# A nanobody on the helical surface of an LprI-domain protein

The surface covered by this nanobody was largely helical, with exposed aromatic and aliphatic side chains bordered by charged ones. It belonged to a lysozyme inhibitor LprI N-terminal domain-containing protein from Azohydromonas.

Target sequence: MVLKLSHLGAALLLAWAVGASAADIEPARCVAVLKLHSNDLAEQVKDGNAARRPELLQTLRQGAAFIGSAYLHDDLGDEDSAKDRLAAAEDEVRQLDAPQARALRTRCSTQADTLMQQAPGWQRKVVDHFAQARMKKLLQPPH

Starting nanobody: EVQLVESGGGVVQPGGSLRLSCVASRITDDDKLIAWYRQTPGNQRDWLATIYDDDNTDYADSVKGRFTVSRDNAKNTVYLQMNSLRPEDTALYYCRDMIYGYWGQGTLVTVSS

The two are predicted to dock like this:
């Protein structure tokens, strides 16, 4: 019984110590589902399905919008914490069935579009430059 | 992996100038998005300027016309030239890799008469 009270206290302290709440897992889940989708699209493009390039670029923009939002609000914390949260989110997303993954991706894409509409122009420009650079890397042949 | 080191901070009188440097230990050809921020105690970090991979730049209204960002690719260095400094420019200044979100350690600028 006492464990419930100490659990609540520990969660509250973690949120204050990191500067962002445990709710920051939502941005990490969106980055994860959009990243996995963009990896799949990139493989299809490399296999000859060039018609998927516009969707690949848009998926990368949407993922970058979440990364940019989290950095502006410092939601991901330091590099090691961010890597751990993103890795955990990828593991969670990989365990979803196809309808669940599609539903999450649809919500994340909608939220990313909203973030971009509200962002100042310089942030949208950063997101576009990031997405274009990432697409170039994903489509480059192995060296 | 990119490691960023800021330098060039110091104490300067109002109206003076400083040039800050941001040295990156590794930059790839397509990973050259660097921004400058500053932070005063008790506040969030404020965006100041971004230099893009094509050397275009954007500035916050508060520093436009006084601050200039430039890059020397041979030295893997991004500069922030700060002119017409004011007491309200006193802050800890950071550069940031906008691809991976890494911050440098910061360099302190104090504008005081």
């Amino acid at each position: 019984m006492v464990l419930k009270l100490s659990h609540l206290g520990a969660a509250l302290l973690l949120a204050w110590a990191v500067g962002a709440s445990a709710a920051d897992i939502e941005p990490a889940r969106c980055v994860a589902v959009l990243k996995l989708h963009s990896n799949d699209l990139a493989e299809q493009v490399k296999d000859g399905n060039a018609a998927r390039r516009p969707e690949l670029l848009q998926t990368l923009r949407q993922g970058a919008a979440f990364i940019g939002s989290a950095y502006l609000h410092d939601d991901l914390g330091d590099e090691d914490s961010a890597k751990d949260r993103l890795a955990a989110a990828e593991d969670e997303v990989r365990q979803l069935d196809a309808p669940q993954a599609r539903a999450l991706r649809t919500r994340c894409s909608t939220q990313a579009d909203t973030l971009m509409q509200q962002a100042p122009g310089w942030q949208r420009k950063v997101v576009d430059h990031f997405a274009q650079a990432r697409m170039k890397k994903l489509l480059q042949p192995p060296h | 992996e990119v490691q960023l080191v800021e330098s060039g901070g110091g104490v300067v009188q109002p109206g003076g100038s400083l040039r800050l440097s941001c040295v990156a230990s590794r930059i790839t050809d397509d990973d050259k998005l660097i921004a400058w921020y500053r932070q005063t105690p008790g506040n969030q970090r404020d965006w100041l300027a971004t230099i893009y991979d094509d050397d275009n730049t954007d500035y916050a209204d508060s520093v436009k016309g006084r601050f200039t960002v430039s890059r020397d690719n041979a030295k893997n260095t991004v500069y922030l030239q700060m002119n017409s400094l004011r007491p309200e420019d006193t802050a800890l200044y950071y550069c940031r890799d906008m691809i991976y979100g890494y911050w440098g350690q910061g360099t302190l600028v104090t504008v005081s008469s």

Every structure and every effect on binding described here was predicted by computer rather than measured. Residues are numbered sequentially along each chain, without an antibody numbering scheme. Substitutions always refer to the binder, and each variant was built on and compared with the best design so far, called the template.

At the start, the binder's Leu33 in CDR1, Trp47 in the framework, Tyr52 in CDR2, and Met98 and Ile99 in CDR3 covered the target's surface from Trp122 to Phe130. Other CDR3 residues reached the target's Tyr71 and Glu79.

## The loops around the target's Trp122 and Phe130

Met98→Leu + Ile99→Gln was predicted to impair binding. In the template, Met98 lay against the target's Trp122 and Ile99 against its Phe130. Branching one hydrophobic side chain and making its neighbour polar may have disturbed this cover for the aromatic rings, but the variant could not be placed reliably, so its contacts were unknown.

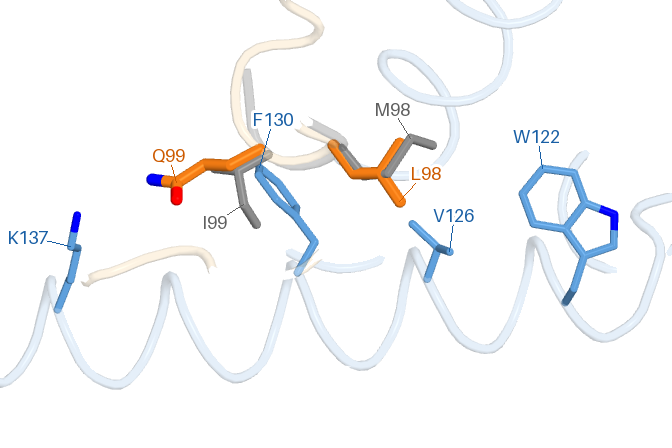
Met98→Leu + Ile99→Gln is overlaid on the template's pose near target Trp122 and Phe130, with old side chains gray, new ones orange and target residues blue. Each close-up shows one of several predicted models, with close polar atoms joined by dashes; a bond that most other predictions lack is treated as absent in the text.

With Asp30→Lys + Asp31→Pro + Tyr52→Phe + Asp54→Asn, predicted affinity fell and no dependable pose emerged. Asp30 had formed a salt bridge with the target's Lys137, which lysine could not do. Phenylalanine lacked the hydroxyl available to Tyr52 for its hydrogen bond to the backbone of target Trp122. Asp31 and Asp54 had made little or no contact.

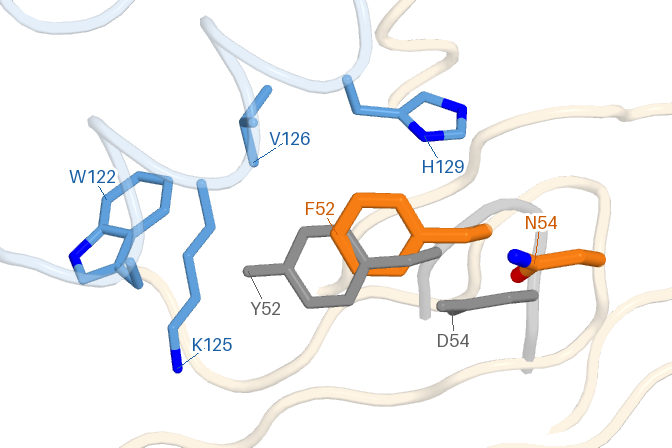
Tyr52→Phe and Asp54→Asn are shown with target Trp122, Lys125, Val126 and His129.

Leu33→Val + Arg96→His was predicted to bind worse. Leu33 had rested on the target's His129 and Phe130, and Arg96, in CDR3, on its Tyr71. Both replacements had less reach, which may have mattered in this template, although the variant's position was too uncertain to tell.

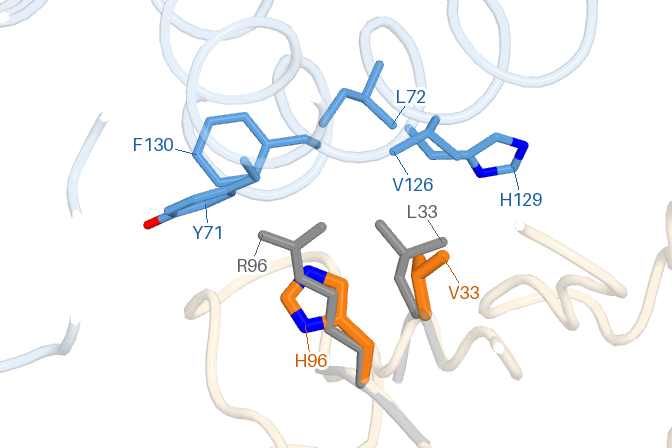
Leu33→Val + Arg96→His is laid over the template's pose beside target Tyr71, His129 and Phe130.

Lys32→Gly + Ile99→Gln was predicted to diminish binding and gave no trustworthy pose. Lys32, in CDR1, had no stable target contact to lose, whereas Ile99 had met the target's Phe130. Either added loop flexibility or polarity beside that ring could have contributed.

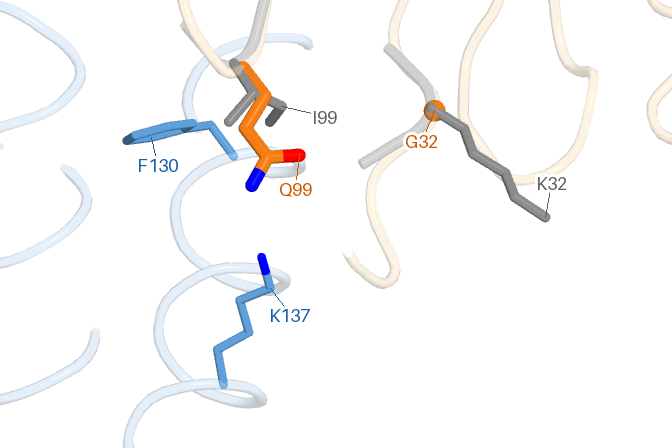
Lys32→Gly + Ile99→Gln is superimposed on the template's pose near target Phe130 and Lys137.

For Arg96→His + Ile99→Gln, predicted affinity dropped. This pair altered the CDR3 side chains lying on the target's Tyr71 and Phe130 at once. With no well-defined complex to inspect, their effects could not be separated.

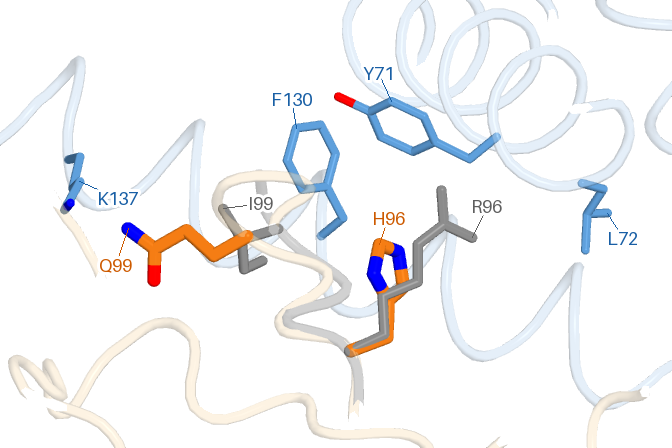
Arg96→His + Ile99→Gln appears on the template's pose with target Tyr71, Leu72 and Phe130.

Asp30→Lys + Leu33→Val + Tyr52→Phe + Met98→Phe was predicted to impair binding. It reversed the charge facing the target's Lys137, shortened the side chain on its His129 and Phe130, removed the Tyr52 hydroxyl and introduced a rigid ring where methionine had met its Trp122. The pose was unresolved, and the starting design remained the template.

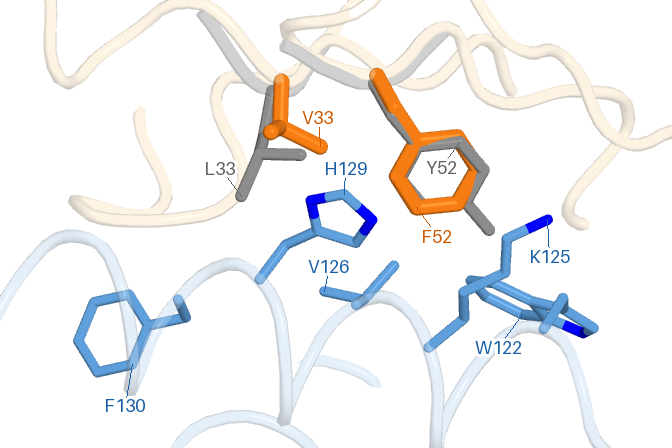
Leu33→Val and Tyr52→Phe are overlaid on the template's pose beside target Trp122, Val126, His129 and Phe130.

## CDR3 beside the target's Tyr71

Lys32→Gly + Tyr100→Arg was predicted to improve binding, and it became the template. Position 32 made no stable contact before or after. The backbone of Tyr100 had hydrogen-bonded to the target's Tyr71, which Arg100 only grazed. The binder shifted, and its Tyr102 stopped packing against target Glu79. A positive charge might suit that acidic neighbourhood, but the contact changes did not explain the gain.

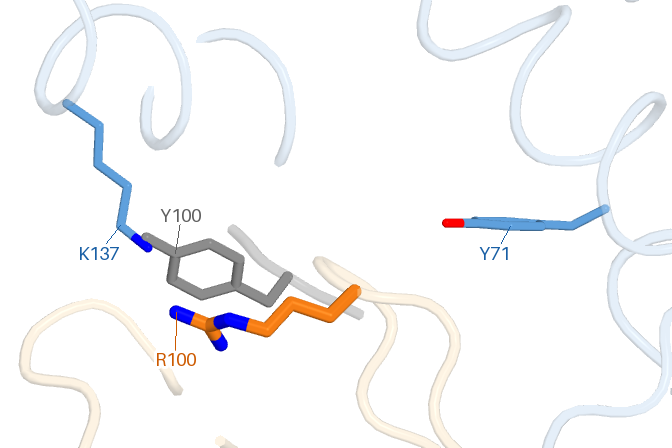
Tyr100→Arg is shown with target Tyr71 and Lys137.

## CDR1 and CDR2 along the target's His129

Asp30→Glu + Tyr52→Phe was predicted to bind far worse, with no reliable pose. Asp30 now only brushed the target's Ala133, and glutamate preserved its charge. Tyr52 still lay across target Lys125, Val126 and His129 and hydrogen-bonded to the Trp122 backbone. Losing its hydroxyl was therefore the likelier cause, though this was not tested alone.

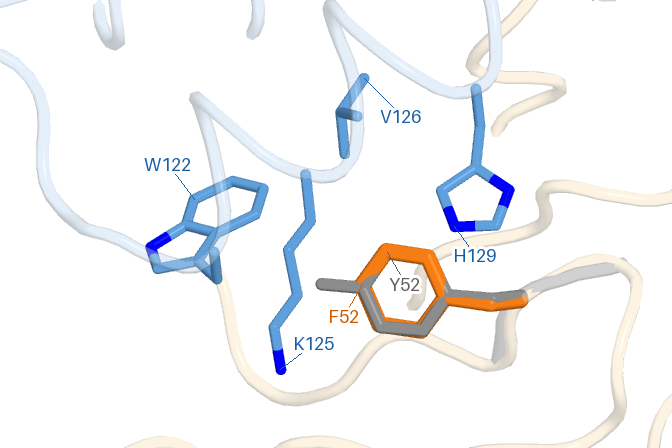
Tyr52→Phe is placed on the template's pose among target Trp122, Lys125, Val126 and His129.

Predicted affinity fell steeply with Asp30→Lys + Tyr52→Arg + Asp53→Glu + Arg100→Lys, and the binder's placement became uncertain. Positions 30 and 100 had been in only light contact. Arginine at 52 replaced a well-packed ring with a positive charge near the target's Lys125, while glutamate lengthened the side chain that had hydrogen-bonded to its His129. Either CDR2 change could have spoiled the fit.

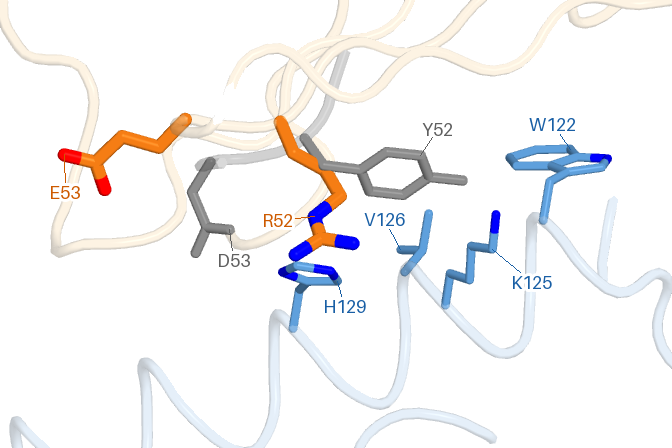
Tyr52→Arg and Asp53→Glu are overlaid on the template's pose near target Lys125, Val126 and His129.

Leu33→Val + Ile99→Gln was predicted to boost binding greatly and was carried forward. Leu33 had been lying on the target's Val126 and His129; in a shifted pose, Val33 met its Phe130 instead. Gln99 packed on Phe130 as isoleucine had, a reminder that polar side chains can also lie against rings. The binder's Met98 gained contact with that ring, and its Tyr37 with target Trp122.

Meanwhile, Tyr52 left the target's Lys125 and moved its hydrogen bond from the Trp122 backbone to that of Val126, and Asp53 lost its bond to target His129. The smaller valine may have let the binder settle around Phe130. Both substitutions had appeared in unfavorable variants of the starting design, so their value seemed to depend on their surroundings.

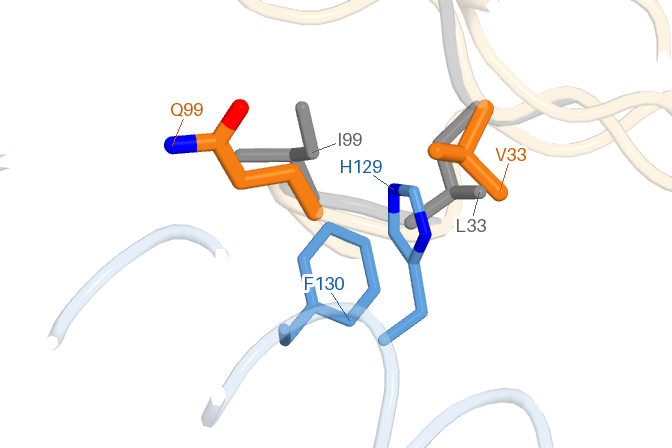
Leu33→Val + Ile99→Gln is shown beside target His129 and Phe130, with the previous binder laid onto the new pose.

Asp58→Glu + Gln99→Met was predicted to impair binding severely. Asp58, in CDR2, had formed a salt bridge with the target's Lys125, and Gln99 had rested on its Phe130. Glutamate kept the charge but may have been too long, and methionine gave up the amide. Without a credible pose, neither explanation could be checked.

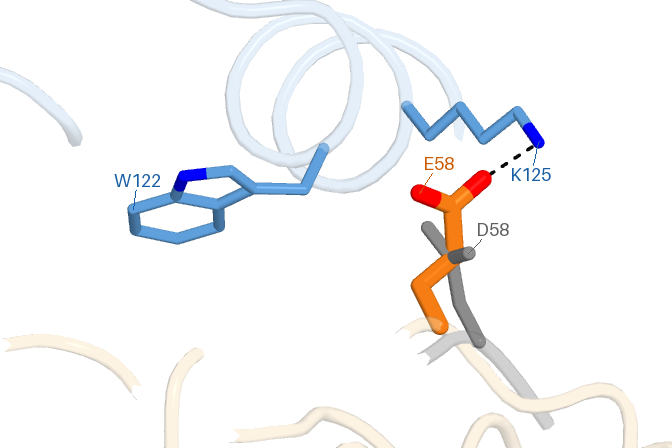
Asp58→Glu is shown with target Trp122 and Lys125.

Val33→Ala + Tyr52→Phe + Asp53→Phe + Arg96→Pro was predicted to bind much worse and could not be placed with confidence. Alanine offered less surface to the target's Phe130, Phe52 had no hydroxyl for its Val126 backbone, and Phe53 added bulk beside its His129. Proline constrained CDR3 where Arg96 had packed on target Tyr71 and hydrogen-bonded to its backbone. Any of these could have contributed.

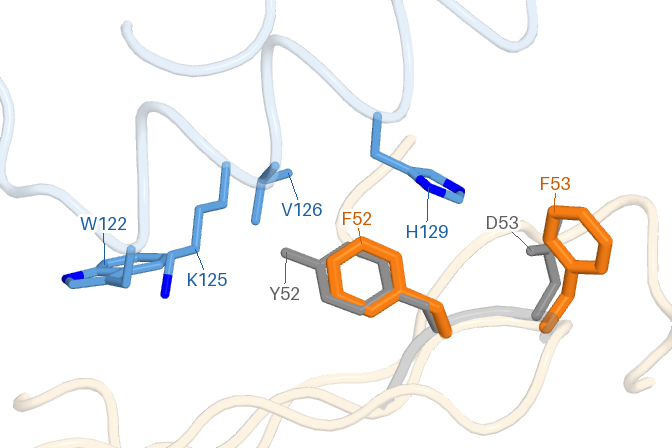
Tyr52→Phe and Asp53→Phe are superimposed on the template's pose near target Lys125, Val126 and His129.

## The base of CDR3 and the target's Leu72

Asp31→Asn + Arg96→Met left predicted affinity essentially unchanged, and the template was retained. Asn31 lost a faint contact with the target's Phe130. Met96 gave up arginine's hydrogen bond but packed on both target Tyr71 and Leu72, as suited a nonpolar chain. Asp53 regained its bond to target His129, while Tyr52 lost its backbone bond and Arg100 lost a salt bridge with target Glu79. Gains and losses may have cancelled.

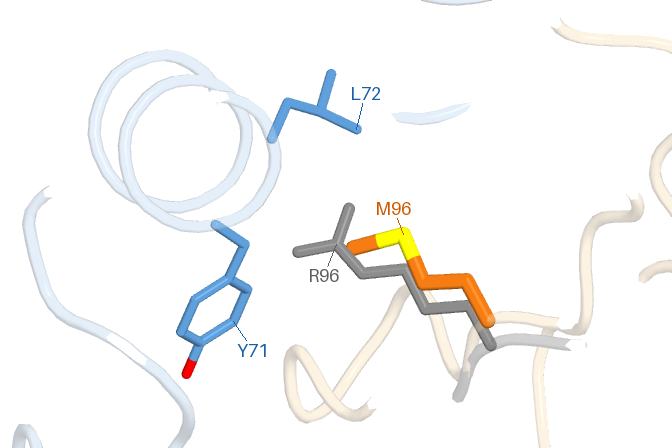
Arg96→Met is shown against target Tyr71 and Leu72.

Arg96→Lys + Gln99→Val was predicted to diminish binding sharply, leaving the pose undetermined. Lysine kept the charge beside the target's Tyr71 but changed the hydrogen-bonding geometry, and valine put a short, branched group where glutamine had met its Phe130. Since methionine had been tolerated at 96, suspicion fell more on position 99, without proof.

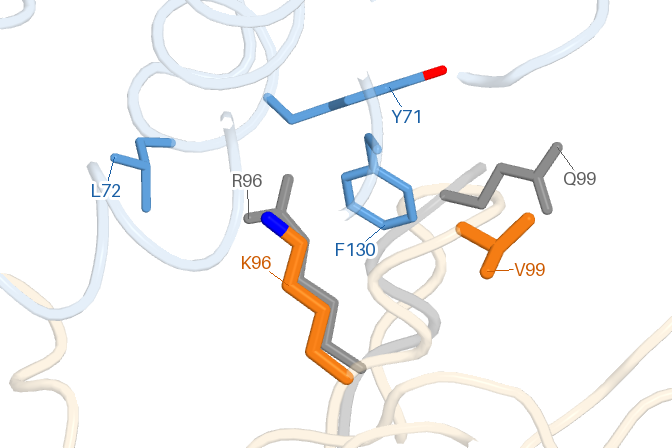
Arg96→Lys + Gln99→Val is shown with target Tyr71, Leu72 and Phe130.

Predicted affinity rose with Asp30→Lys + Asp54→Ser + Arg96→His + Met98→Leu, which became the template. Positions 30 and 54 had no persistent target contact in either form. His96 gave up arginine's hold on the target's Tyr71 and only skimmed its Leu72, against which the binder's Trp103 now packed. Leu98 kept methionine's contact with target Phe130 and added Val126. Asp53 hydrogen-bonded to target His129 again, while Tyr52 lost its backbone bond.

Better hydrophobic packing was a plausible explanation, but no substitution could be credited alone. Lys30, His96 and Leu98 had all featured in variants predicted to bind worse on earlier templates.

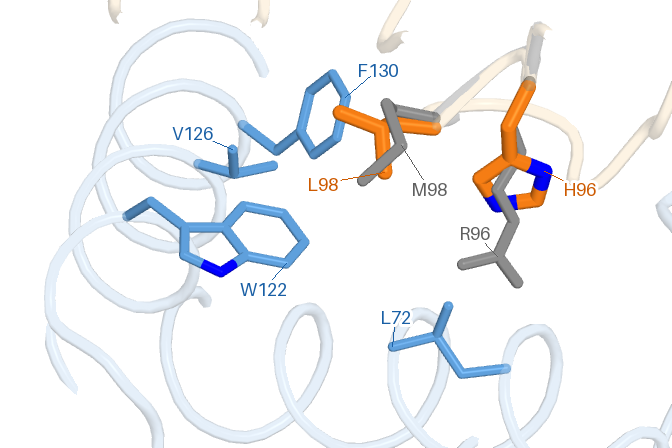
Arg96→His and Met98→Leu are shown near target Leu72, Val126 and Phe130, with the previous binder laid onto the new pose.

## The hydrophobic centre at the target's Val126 and Phe130

Tyr52→Leu + Leu98→Tyr was predicted to bind worse. Leu52 kept the contacts with target Val126 and His129 and added Lys125, while Tyr98 extended beyond Val126 and Phe130 to target Gly68 and Trp122. The binder's Val33, Thr50 and Asp58 also gained packing. However, Asp53 lost its hydrogen bond to target His129, and Arg26 its salt bridge with target Asp80. The extra packing apparently did not compensate for these polar losses.

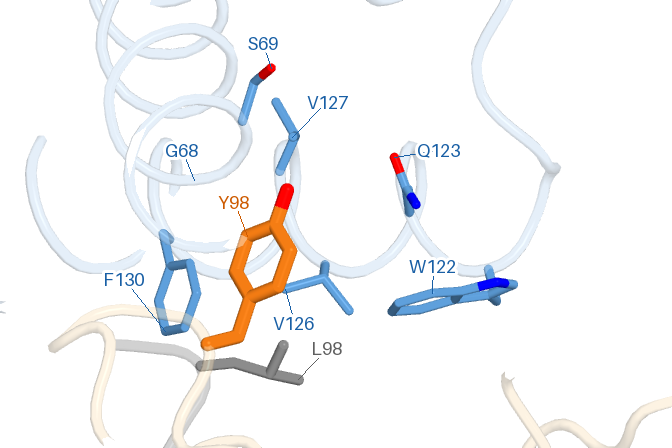
Leu98→Tyr is shown among target Gly68, Trp122, Val126 and Phe130.

With Val33→Leu + Gln99→Phe, predicted affinity fell a long way. Both larger side chains still touched the target's Phe130, but the binder shifted, Tyr102 gained packing on target Glu79, and Asp53 lost its bond to target His129. Crowding around Phe130 may have displaced the binder. The template was kept.

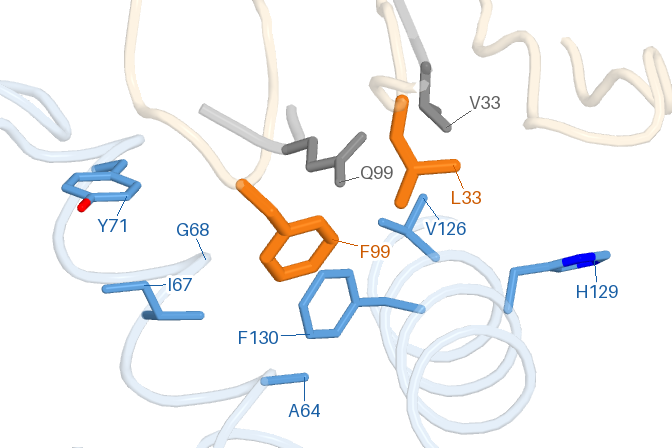
Val33→Leu + Gln99→Phe is shown near target Tyr71, Val126, His129 and Phe130.

## What the target surface favors

The best design carried Asp30→Lys + Lys32→Gly + Leu33→Val + Asp54→Ser + Arg96→His + Met98→Leu + Ile99→Gln + Tyr100→Arg. It was predicted to bind far better than the starting nanobody, with a confidently modelled interface.

Best design: EVQLVESGGGVVQPGGSLRLSCVASRITDKDGVIAWYRQTPGNQRDWLATIYDSDNTDYADSVKGRFTVSRDNAKNTVYLQMNSLRPEDTALYYCHDLQRGYWGQGTLVTVSS

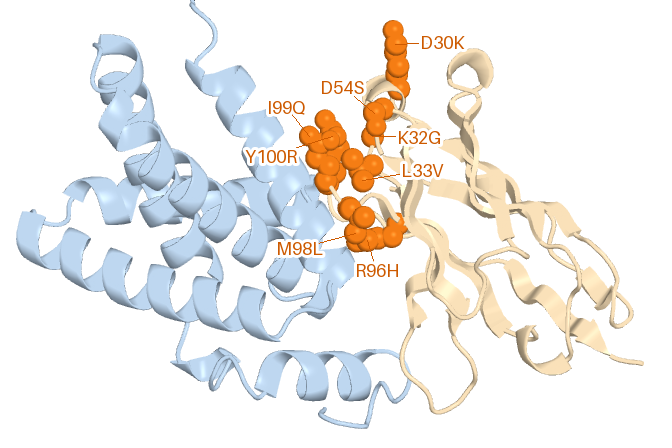
The whole final complex is shown with the target pale blue, the binder pale orange and the side chains that differ from the start as orange spheres.

The predictions favored moderately sized side chains around the target's Phe130: valine at binder position 33, leucine at 98 and glutamine at 99. The framework aromatics Tyr37 and Trp47 covered target Trp122, and Trp103 covered target Leu72. In CDR2, the favored set was tyrosine at 52 on target Val126 and His129, aspartate at 53 to hydrogen-bond with His129, and aspartate at 58 to pair with target Lys125.

At the target's acidic edge, the binder's Arg26 formed a salt bridge with Asp80, Arg100 packed on Glu79 with a hydrogen bond between their backbones, and Tyr102 lay on Asp78 and Asp80, hydrogen-bonding to the latter. Binder positions 30, 32 and 54 ended with no direct role, and position 96 accommodated arginine, methionine or histidine in suitable settings.

The predictions argued against replacing Tyr52, lengthening the CDR2 aspartates at 53 and 58, putting aromatic bulk at 98 or 99, or exchanging Gln99 for a hydrophobic residue once the binder had settled around Phe130. Every substitution was tested in combination, so these preferences applied to groups of side chains in a particular pose.